Changing a minibinder against prephenate dehydratase

The target was prephenate dehydratase from Fructobacillus.

Target sequence: MPTIHTLGPVTTDSYQAAEHLQDEDPAYQGLAIETHPDFESVYQNLAAYAGDYFLVPTAYQNKDGNNWTNNHYRYLDRLQIATVFHLPTLPMLLTENKSVTNGKAILHAATKELIQQFMKVTDQDLQVDYVPSKPLAQTAFEAGDYQYAIFSKQSFVPHGDLKIIKEYHPEMVWCLYQIK

Starting binder sequence: SAAREARRAQLELLLADLIASLAAFIATGGNAFGDDGFNDDGKPLSPAEYEKFVQLYEKYIQFVIDRLKKL

The two are predicted to dock like this:
């Protein structure tokens, strides 16, 4: 029985995308989803997974600059595109605490380009601190330690001096391979 | 009141998210997997960087617990 391989743990966007695929396409319903610590460990072991599926975001890039395009051509003989889909992520919020004027912003590094565009548009030079998760950024902001923050919309409601100043609605394009 | 109850529910969700995020941070030895499904197979955090983020998690988890106690 074929398995869908993708990035773990189960809290990742990759795992969510695999579940979404199964919800929308009966061809993939009931297949096991196997999580891996990185995409390169799957790419480097494709022969062991022959007959299975591999789900990768097209924006994938690792620390060495290797990316989806490089691997697509490198493994052309091993991979067949089975389907491609896009999936909206949770909305992202740029927030401001109107009572804090310290010029500091807190966010996950994956959203770095969003704060840089805000700084450019508003002609501000913010001190940006990067943290390993969006809930951590949200909590530091709500604690009053930061003037600005970026995090997911899920559990935040504006109140008092805490305001939403922009929403982002990102999508990601996912490529499902069949492994030969 | 309805406002107080809504605020309690928000803080309880945030607390659950912080705890789950810390668990994932520990399980991956840091931010090795990327929070948004992008794998950054980058250099592991130094022990000092790792400990710093654990301490930040603990600080803000306690902040949320303290806010819940005041409701």
């Amino acid at each position: 029985m074929p398995t869908i391989h993708t990035l773990g743990p189960v809290t990742t966007d990759s795992y969510q995308a695999a579940e979404h695929l199964q919800d929308e396409d009966p061809a993939y319903q009931g297949l096991a989803i196997e999580t891996h610590p990185d995409f390169e460990s799957v790419y480097q072991n494709l022969a062991a997974y022959a007959g299975d599926y591999f789900l990768v975001p097209t924006a994938y890039q690792n620390k060495d600059g290797n990316n989806w395009t490089n691997n697509h051509y490198r493994y052309l003989d091993r991979l067949q595109i089975a389907t491609v889909f896009h999936l909206p992520t949770l909305p992202m919020l740029l927030t401001e605490n109107k009572s804090v004027t310290n010029g500091k912003a807190i966010l996950h590094a994956a959203t770095k380009e969003l704060i840089q565009q805000f700084m450019k548009v508003t002609d501000q030079d913010l001190q940006v601190d990067y943290v390993p998760s969006k809930p951590l950024a949200q909590t530091a902001f709500e604690a009053g330690d930061y003037q600005y923050a970026i995090f997911s919309k899920q559990s935040f409601v504006p109140h008092g001096d805490l305001k939403i100043i922009k929403e982002y609605h990102p999508e990601m394009v996912w490529c499902l391979y069949q492994i030969k | 009141s309805a406002a107080r109850e809504a605020r309690r529910a928000q803080l309880e969700l945030l607390l659950a998210d912080l705890i789950a995020s810390l668990a994932a941070f520990i399980a991956t030895g840091g931010n090795a997997f990327g929070d948004d499904g992008f794998n950054d197979d980058g250099k592991p955090l130094s022990p000092a960087e790792y400990e710093k983020f654990v301490q930040l998690y603990e600080k803000y988890i306690q902040f949320v617990i303290d806010r819940l106690k005041k409701l």

Every structure and binding outcome described here came from prediction, and none from measurement.

1. Our first design changed the binder by p.Phe38Lys, which seemed in the prediction to hurt binding. Phe38, in the loop between the binder's two helices, had rested against the target's Pro57 and Met172. With lysine there, the complex could not be placed reliably, so we had no new contacts to read. Presumably a charged, flexible chain was a poor substitute for a ring on that nonpolar patch. The starting sequence remained our baseline.

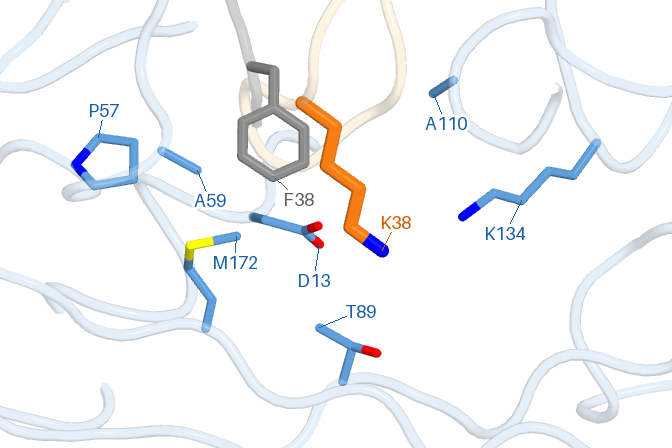
p.Phe38Lys laid onto the earlier pose near target Pro57 and Met172, with the old side chain gray, the new one orange and target residues blue. Each close-up shows one of several predicted models, with close polar atoms joined by dashes; some don't hold up in repeat predictions, and the text doesn't count them.

2. For the p.Phe33Asp design, predicted affinity rose above the baseline. This loop phenylalanine had lain against the target's Leu7, Gly8, Pro9 and Pro37. Aspartate kept Leu7, met target Asp38, Phe39 and Tyr60, and accepted a hydrogen bond from the backbone of Phe39, while its own backbone bonded to that of Pro37. The binder's Phe38 also reached target Gln61. A short polar side chain apparently anchored the loop more precisely than the ring had, and this became the baseline.

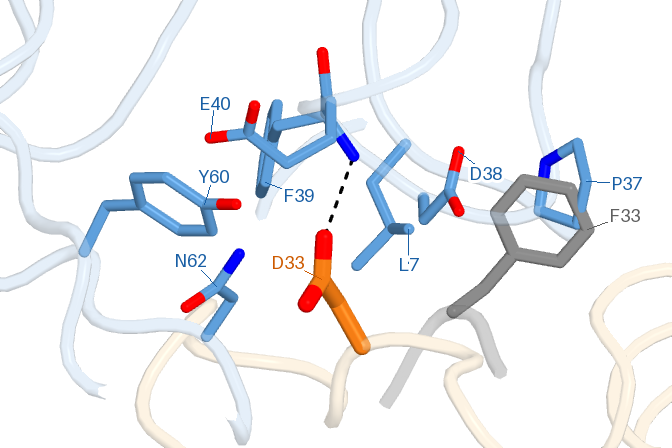
p.Phe33Asp among target Leu7, Pro37, Asp38, Phe39 and Tyr60.

3. In the modelled complex, p.Phe38Lys + p.Tyr60Met bound less favorably than the baseline. Phe38 had by now settled on target Gln61 and Ala110, which lysine only grazed. In the binder's second helix, methionine kept Tyr60's packing on target Leu136, Thr139 and Ala140, but lost Ala143 and a hydrogen bond to Asp145. Two other links went as well, from binder Lys43 to target Lys63 and from binder Lys59 to target Asp145. We could not divide the cost between the changes, although the lysine had already fared poorly alone.

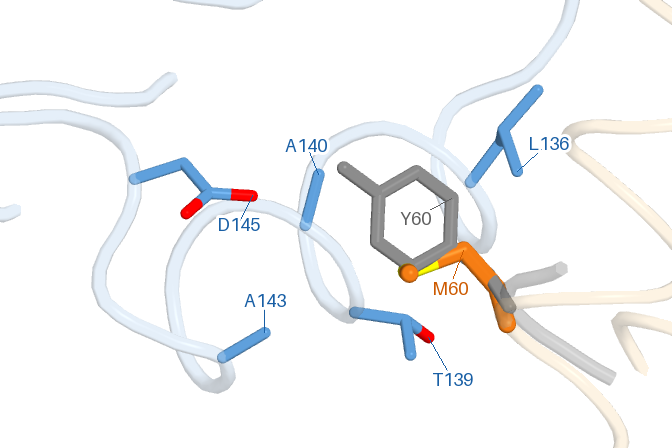
p.Tyr60Met beside target Leu136, Thr139, Ala140, Ala143 and Asp145.

4. Next came p.Asp17Gly + p.Phe63Ala, and predicted affinity was roughly maintained. Asp17, in the first helix, had hydrogen-bonded to target Thr11 and packed on Pro135, whereas glycine hardly reached the surface. In the second helix, alanine gave up Phe63's contacts with target Thr139, Glu142 and Ala143. The binder's Phe38 meanwhile traded target Gln61 for Ala59 and Met172. Either the trimmed side chains contributed little, or the loop's adjustment compensated. We kept the baseline.

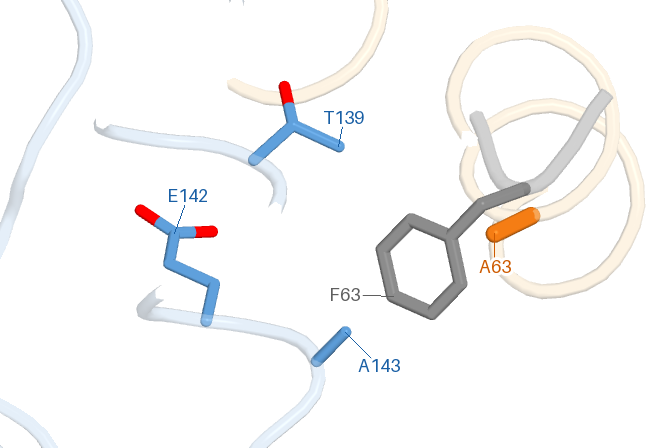
p.Phe63Ala opposite target Thr139, Glu142 and Ala143.

5. The short version for p.Gln10Phe + p.Tyr60Asn was that the model expected worse binding. At position 10 in the first helix, phenylalanine met the same target residues as glutamine, Ser155 and Val157. Asparagine at 60 held on to target Leu136 and Thr139 but lost Ala140, Ala143 and the bond to Asp145. A small amide covers a nonpolar surface poorly, which made it the likelier culprit, though neither change was tested alone.

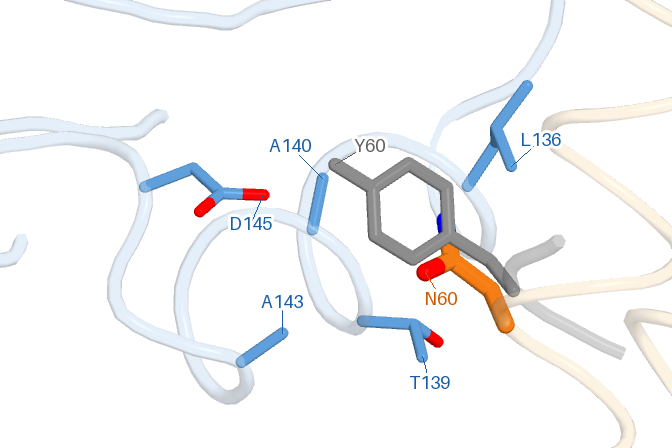
p.Tyr60Asn facing target Leu136, Thr139, Ala140, Ala143 and Asp145.

6. As for p.Tyr60Arg + p.Phe63Tyr, the binder ended up with far worse predicted binding. Both original rings had lain along the target helix that carries Leu136, Thr139 and Ala143, and the new design yielded no dependable arrangement. Placing arginine's charge against that largely nonpolar face was a plausible cause, but the added hydroxyl at 63 could have contributed.

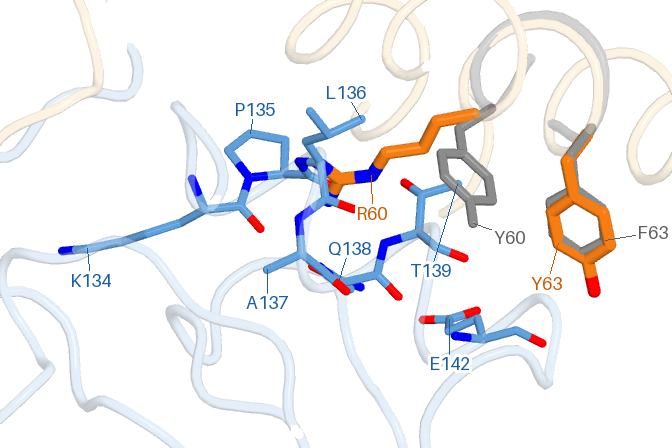
p.Tyr60Arg + p.Phe63Tyr laid onto the earlier pose, near target Pro135, Leu136, Thr139 and Glu142.

7. The pair p.Leu14Met + p.Ala20Arg, both in the first helix, seemed not to matter for predicted binding. The binder nevertheless shifted. Position 14 moved from target Pro135 and Gln138 to Thr139 and Glu142, and position 20 from target Pro9 to Thr11. Binder Leu13 left target Gln154, and binder Asp33 lost target Leu7 and its backbone bond to Pro37. The longer side chains appeared to be accommodated by exchanging contacts, and the baseline stood.

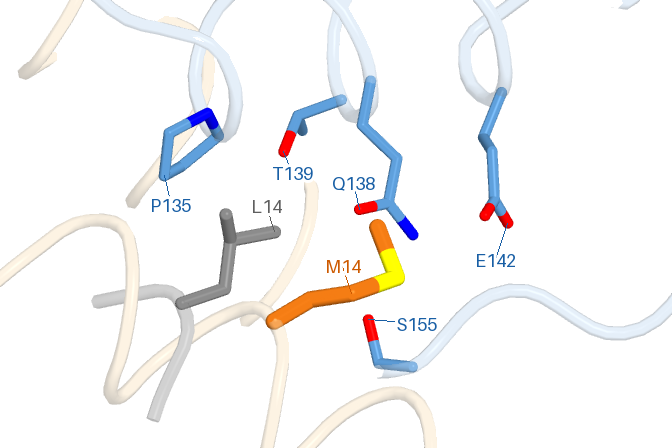
p.Leu14Met near target Pro135, Gln138, Thr139 and Glu142.

8. For p.Leu18Glu + p.Asp35Asn, computed affinity fell. Leu18, in the first helix, had packed on target Pro135, Leu136 and Thr139. Glutamate kept Pro135 and hydrogen-bonded to Thr139, but lost Leu136, and the binder's Tyr57 lost its bond to target Ser133. In the loop, asparagine touched target Thr12 just as aspartate had. One new hydrogen bond probably could not repay putting a carboxylate in a hydrophobic site, although removing the loop's charge may also have mattered.

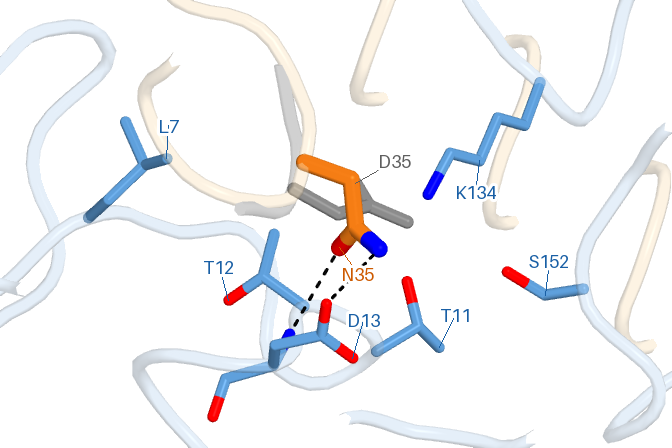
p.Asp35Asn near target Thr12, Asp13 and Lys134.

9. In the model, p.Leu14Gly + p.Leu18Phe bound less favorably than the baseline. Phenylalanine at 18 retained all three target partners, Pro135, Leu136 and Thr139. Glycine at 14 abandoned target Pro135 and Gln138 and merely brushed Ser155. Binder Arg7 and Ser21 gained contacts, while binder Tyr57 and Phe63 each lost one. Glycine removes packing and tends to loosen a helix, so it was a reasonable suspect, but the bulkier ring might also have disturbed the fit.

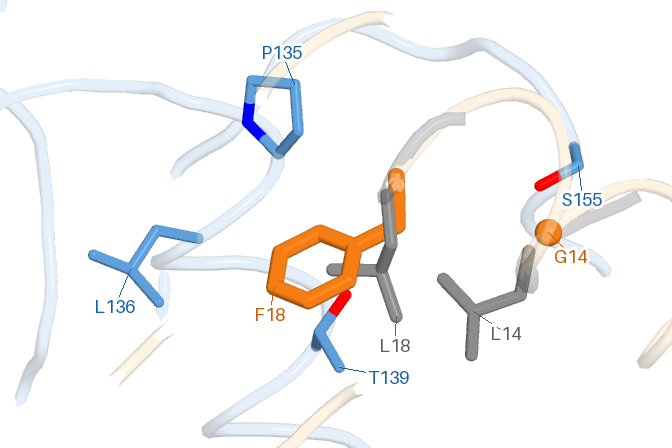
p.Leu18Phe and p.Leu14Gly near target Pro135, Leu136, Thr139 and Ser155, with the old binder laid onto the new pose.

10. Then came p.Phe38Lys by itself, now on the Asp33 baseline, and predicted affinity worsened. The ring's packing on target Gln61 and Ala110 gave way to glancing contacts with those residues, Ala59 and His108. The backbone bond from binder Lys43 to target Lys63 disappeared again. This lysine was therefore enough to cause a loss without the methionine of design 3, probably because the loop needed a broad nonpolar side chain to seat it.

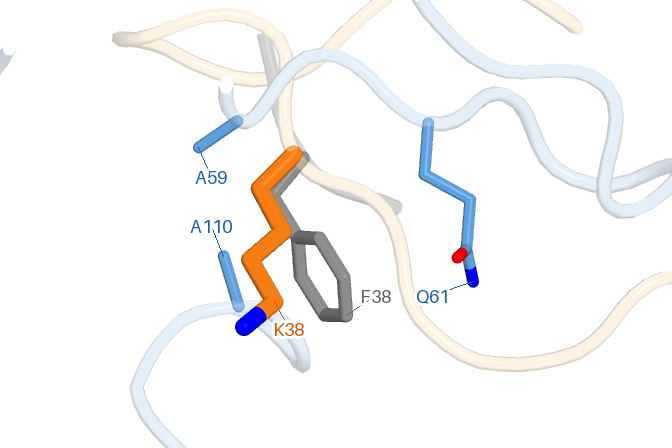
p.Phe38Lys beside target Ala59, Gln61 and Ala110.

11. For p.Phe25Thr + p.Arg67Met, the forecast was weaker binding. Phe25, late in the first helix, had covered target Pro132, and threonine made no lasting contact. Arg67, in the second helix, had only skimmed target Glu142, and methionine found no steady partner. Binder Asp35 also slipped off target Thr12. Aromatic rings stack well on proline, so losing that pairing seemed the larger sacrifice, though this design did not isolate it.

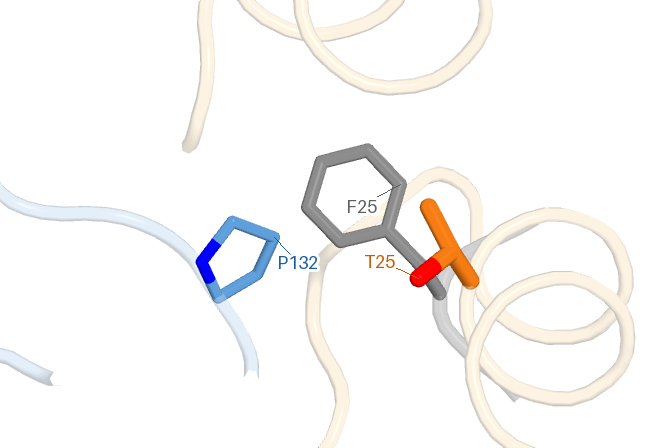
p.Phe25Thr opposite target Pro132.

12. With p.Leu18Lys + p.Lys43Arg, the binder was predicted to bind far worse. Leu18 had sat on target Pro135, Leu136 and Thr139, and the loop's Lys43 had made a backbone bond to target Lys63. Afterwards the model could not settle on a complex. Lysine to arginine is a conservative swap, so suspicion fell on position 18, where charges of both signs had now accompanied a loss.

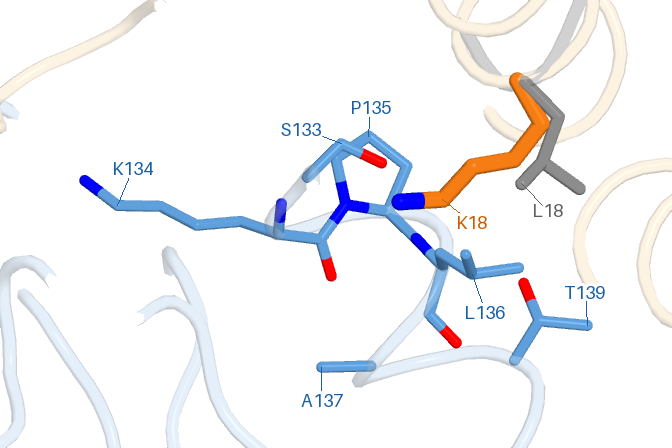
p.Leu18Lys laid onto the earlier pose, near target Pro135, Leu136 and Thr139.

13. The combination p.Ser21Phe + p.Lys43Asp seemed, by the prediction, to help binding. Ser21, in the first helix, had scarcely reached target Ser133 and Pro135. Phenylalanine packed on both and on Pro9, apparently filling the space between two target prolines. Aspartate at 43 lost the backbone bond to target Lys63 and stayed only in light contact, although its charge might suit that lysine. The ring offered the more visible explanation, but the gain belonged to the pair, and both entered the baseline.

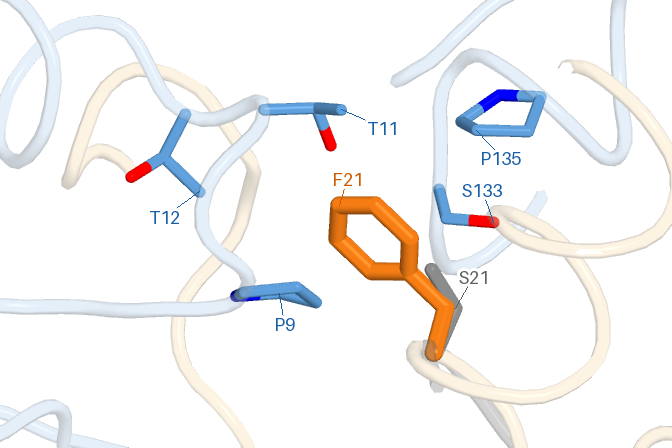
p.Ser21Phe among target Pro9, Ser133 and Pro135.

14. For p.Asn39Ala + p.Tyr60His, expected affinity dropped below the new baseline. The loop's Asn39 had hydrogen-bonded to target Gln61 and packed on Asn62 and Lys63, while alanine kept only a faint touch on Gln61. Histidine at 60 retained target Leu136, Thr139 and Ala140 and bonded to Thr139, but lost Ala143 and Asp145. Binder Leu18 and Asp35 also shed contacts. Either the loosened loop or the more polar ring could have accounted for the decline.

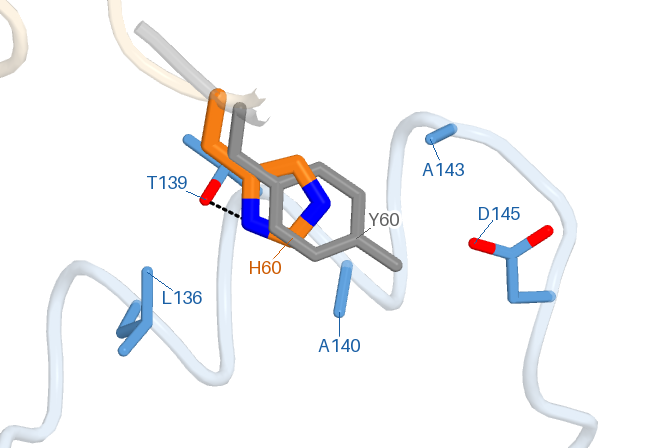
p.Tyr60His against target Leu136, Thr139 and Ala140, with Ala143 and Asp145 nearby.

15. In the modelled complex, p.Gln10Ala + p.Tyr60Met bound more favorably than the baseline. Alanine kept contact with target Ser155 but gave up Phe156 and glutamine's hydrogen bonds to Glu142 and the Ser155 backbone. Methionine again covered target Leu136, Thr139 and Ala140, without Ala143 or Asp145. Binder Leu14 and Tyr57 each lost a contact too, so the contacts did not explain the gain. Alanine's preference for helices and methionine's adaptable hydrophobic chain were possible reasons. Both changes were carried forward, which suggested that the Asp145 bond was dispensable.

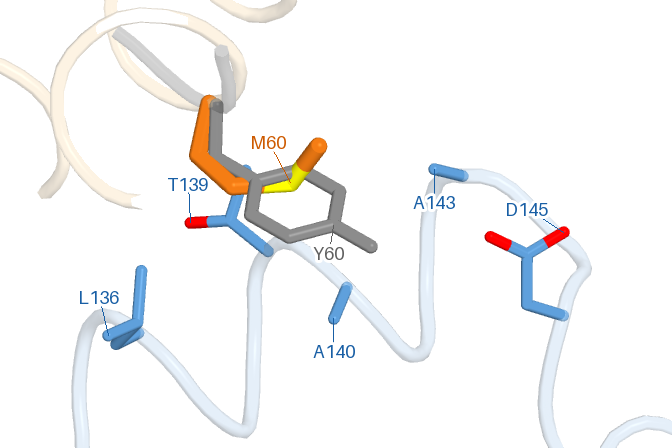
p.Tyr60Met on target Leu136, Thr139 and Ala140, with Ala143 and Asp145 also shown.

16. We came to p.Gly42Asp, and computed affinity worsened. This loop position lay only loosely against target Lys63 before and after, so the contacts gave no reason. Glycine may have allowed a backbone turn that aspartate disfavored, or another negative charge may have crowded the binder's Asp40, Asp41 and Asp43. The baseline kept its glycine.

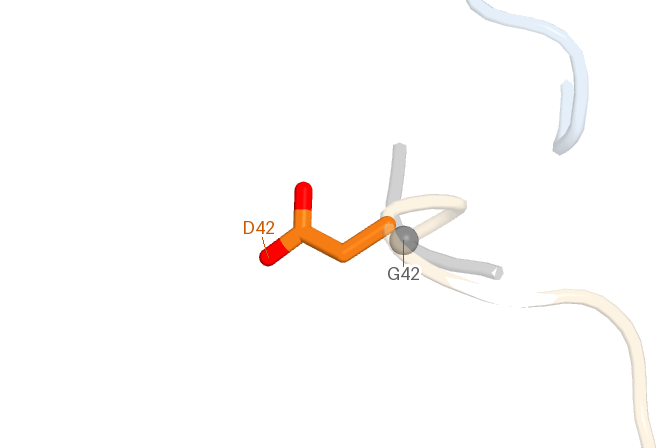
p.Gly42Asp, with no target residue near enough to be drawn.

17. The verdict on p.Asn39Asp + p.Met60Phe was that predicted binding would hardly change. Aspartate preserved the backbone bond to target Gln61 and the packing on Asn62, though not the hydrogen bond to Asn62. Phenylalanine covered the same target residues as methionine, Leu136, Thr139 and Ala140, while binder Leu18 lost Thr139. This fitted the idea that position 60 mainly needed a sizeable hydrophobic side chain. The baseline was left unchanged.

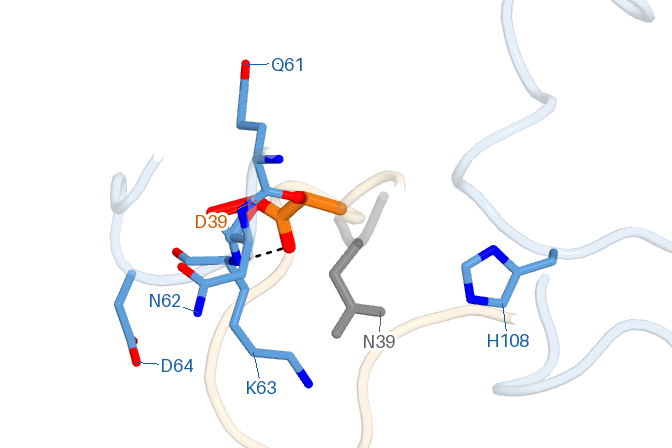
p.Asn39Asp near target Gln61, Asn62 and Lys63.

The best design overall was design 15, carrying p.Gln10Ala + p.Ser21Phe + p.Phe33Asp + p.Lys43Asp + p.Tyr60Met. It was predicted to bind far better than the start, with a confidently modelled interface.

Final binder sequence: SAAREARRAALELLLADLIAFLAAFIATGGNADGDDGFNDDGDPLSPAEYEKFVQLYEKMIQFVIDRLKKL

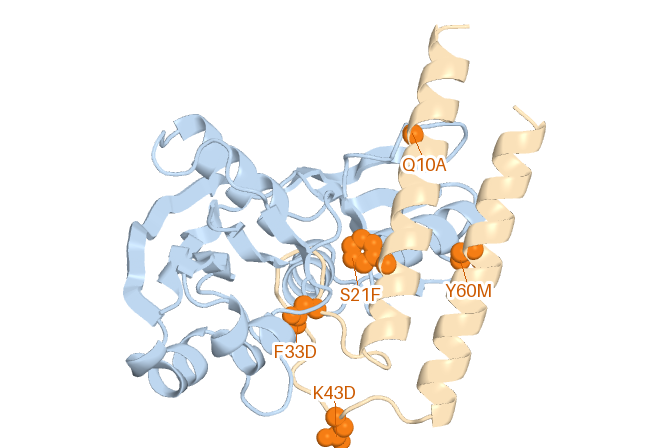
The whole final complex, with the target pale blue, the binder pale orange and the side chains that differ from the start as orange spheres.

So what did this target want? The predictions favored hydrophobic cover over its stretch from Pro132 to Ala140, supplied by the binder's Leu14, Leu18, Phe21, Phe25 and Met60, with Phe21 also reaching target Pro9. Methionine or phenylalanine appeared to suit position 60. Binder Phe53 and Tyr57 lay on the same stretch but were never varied.

In the binder's loop, the predictions favored aspartate at 33 to bond with the target's backbone, phenylalanine at 38, glycine at 42, and asparagine or aspartate at 39 beside target Gln61 and Asn62. Binder Asp35 and Asp36 formed salt bridges with target Lys134, though both also sat near the like charge of target Asp13.

The clearest things to avoid were lysine at binder position 38 and aspartate at 42, each predicted to hurt on its own. Paired changes also argued, less directly, against charge at 18, against asparagine, histidine or arginine at 60, and against shrinking 14, 25 or 39.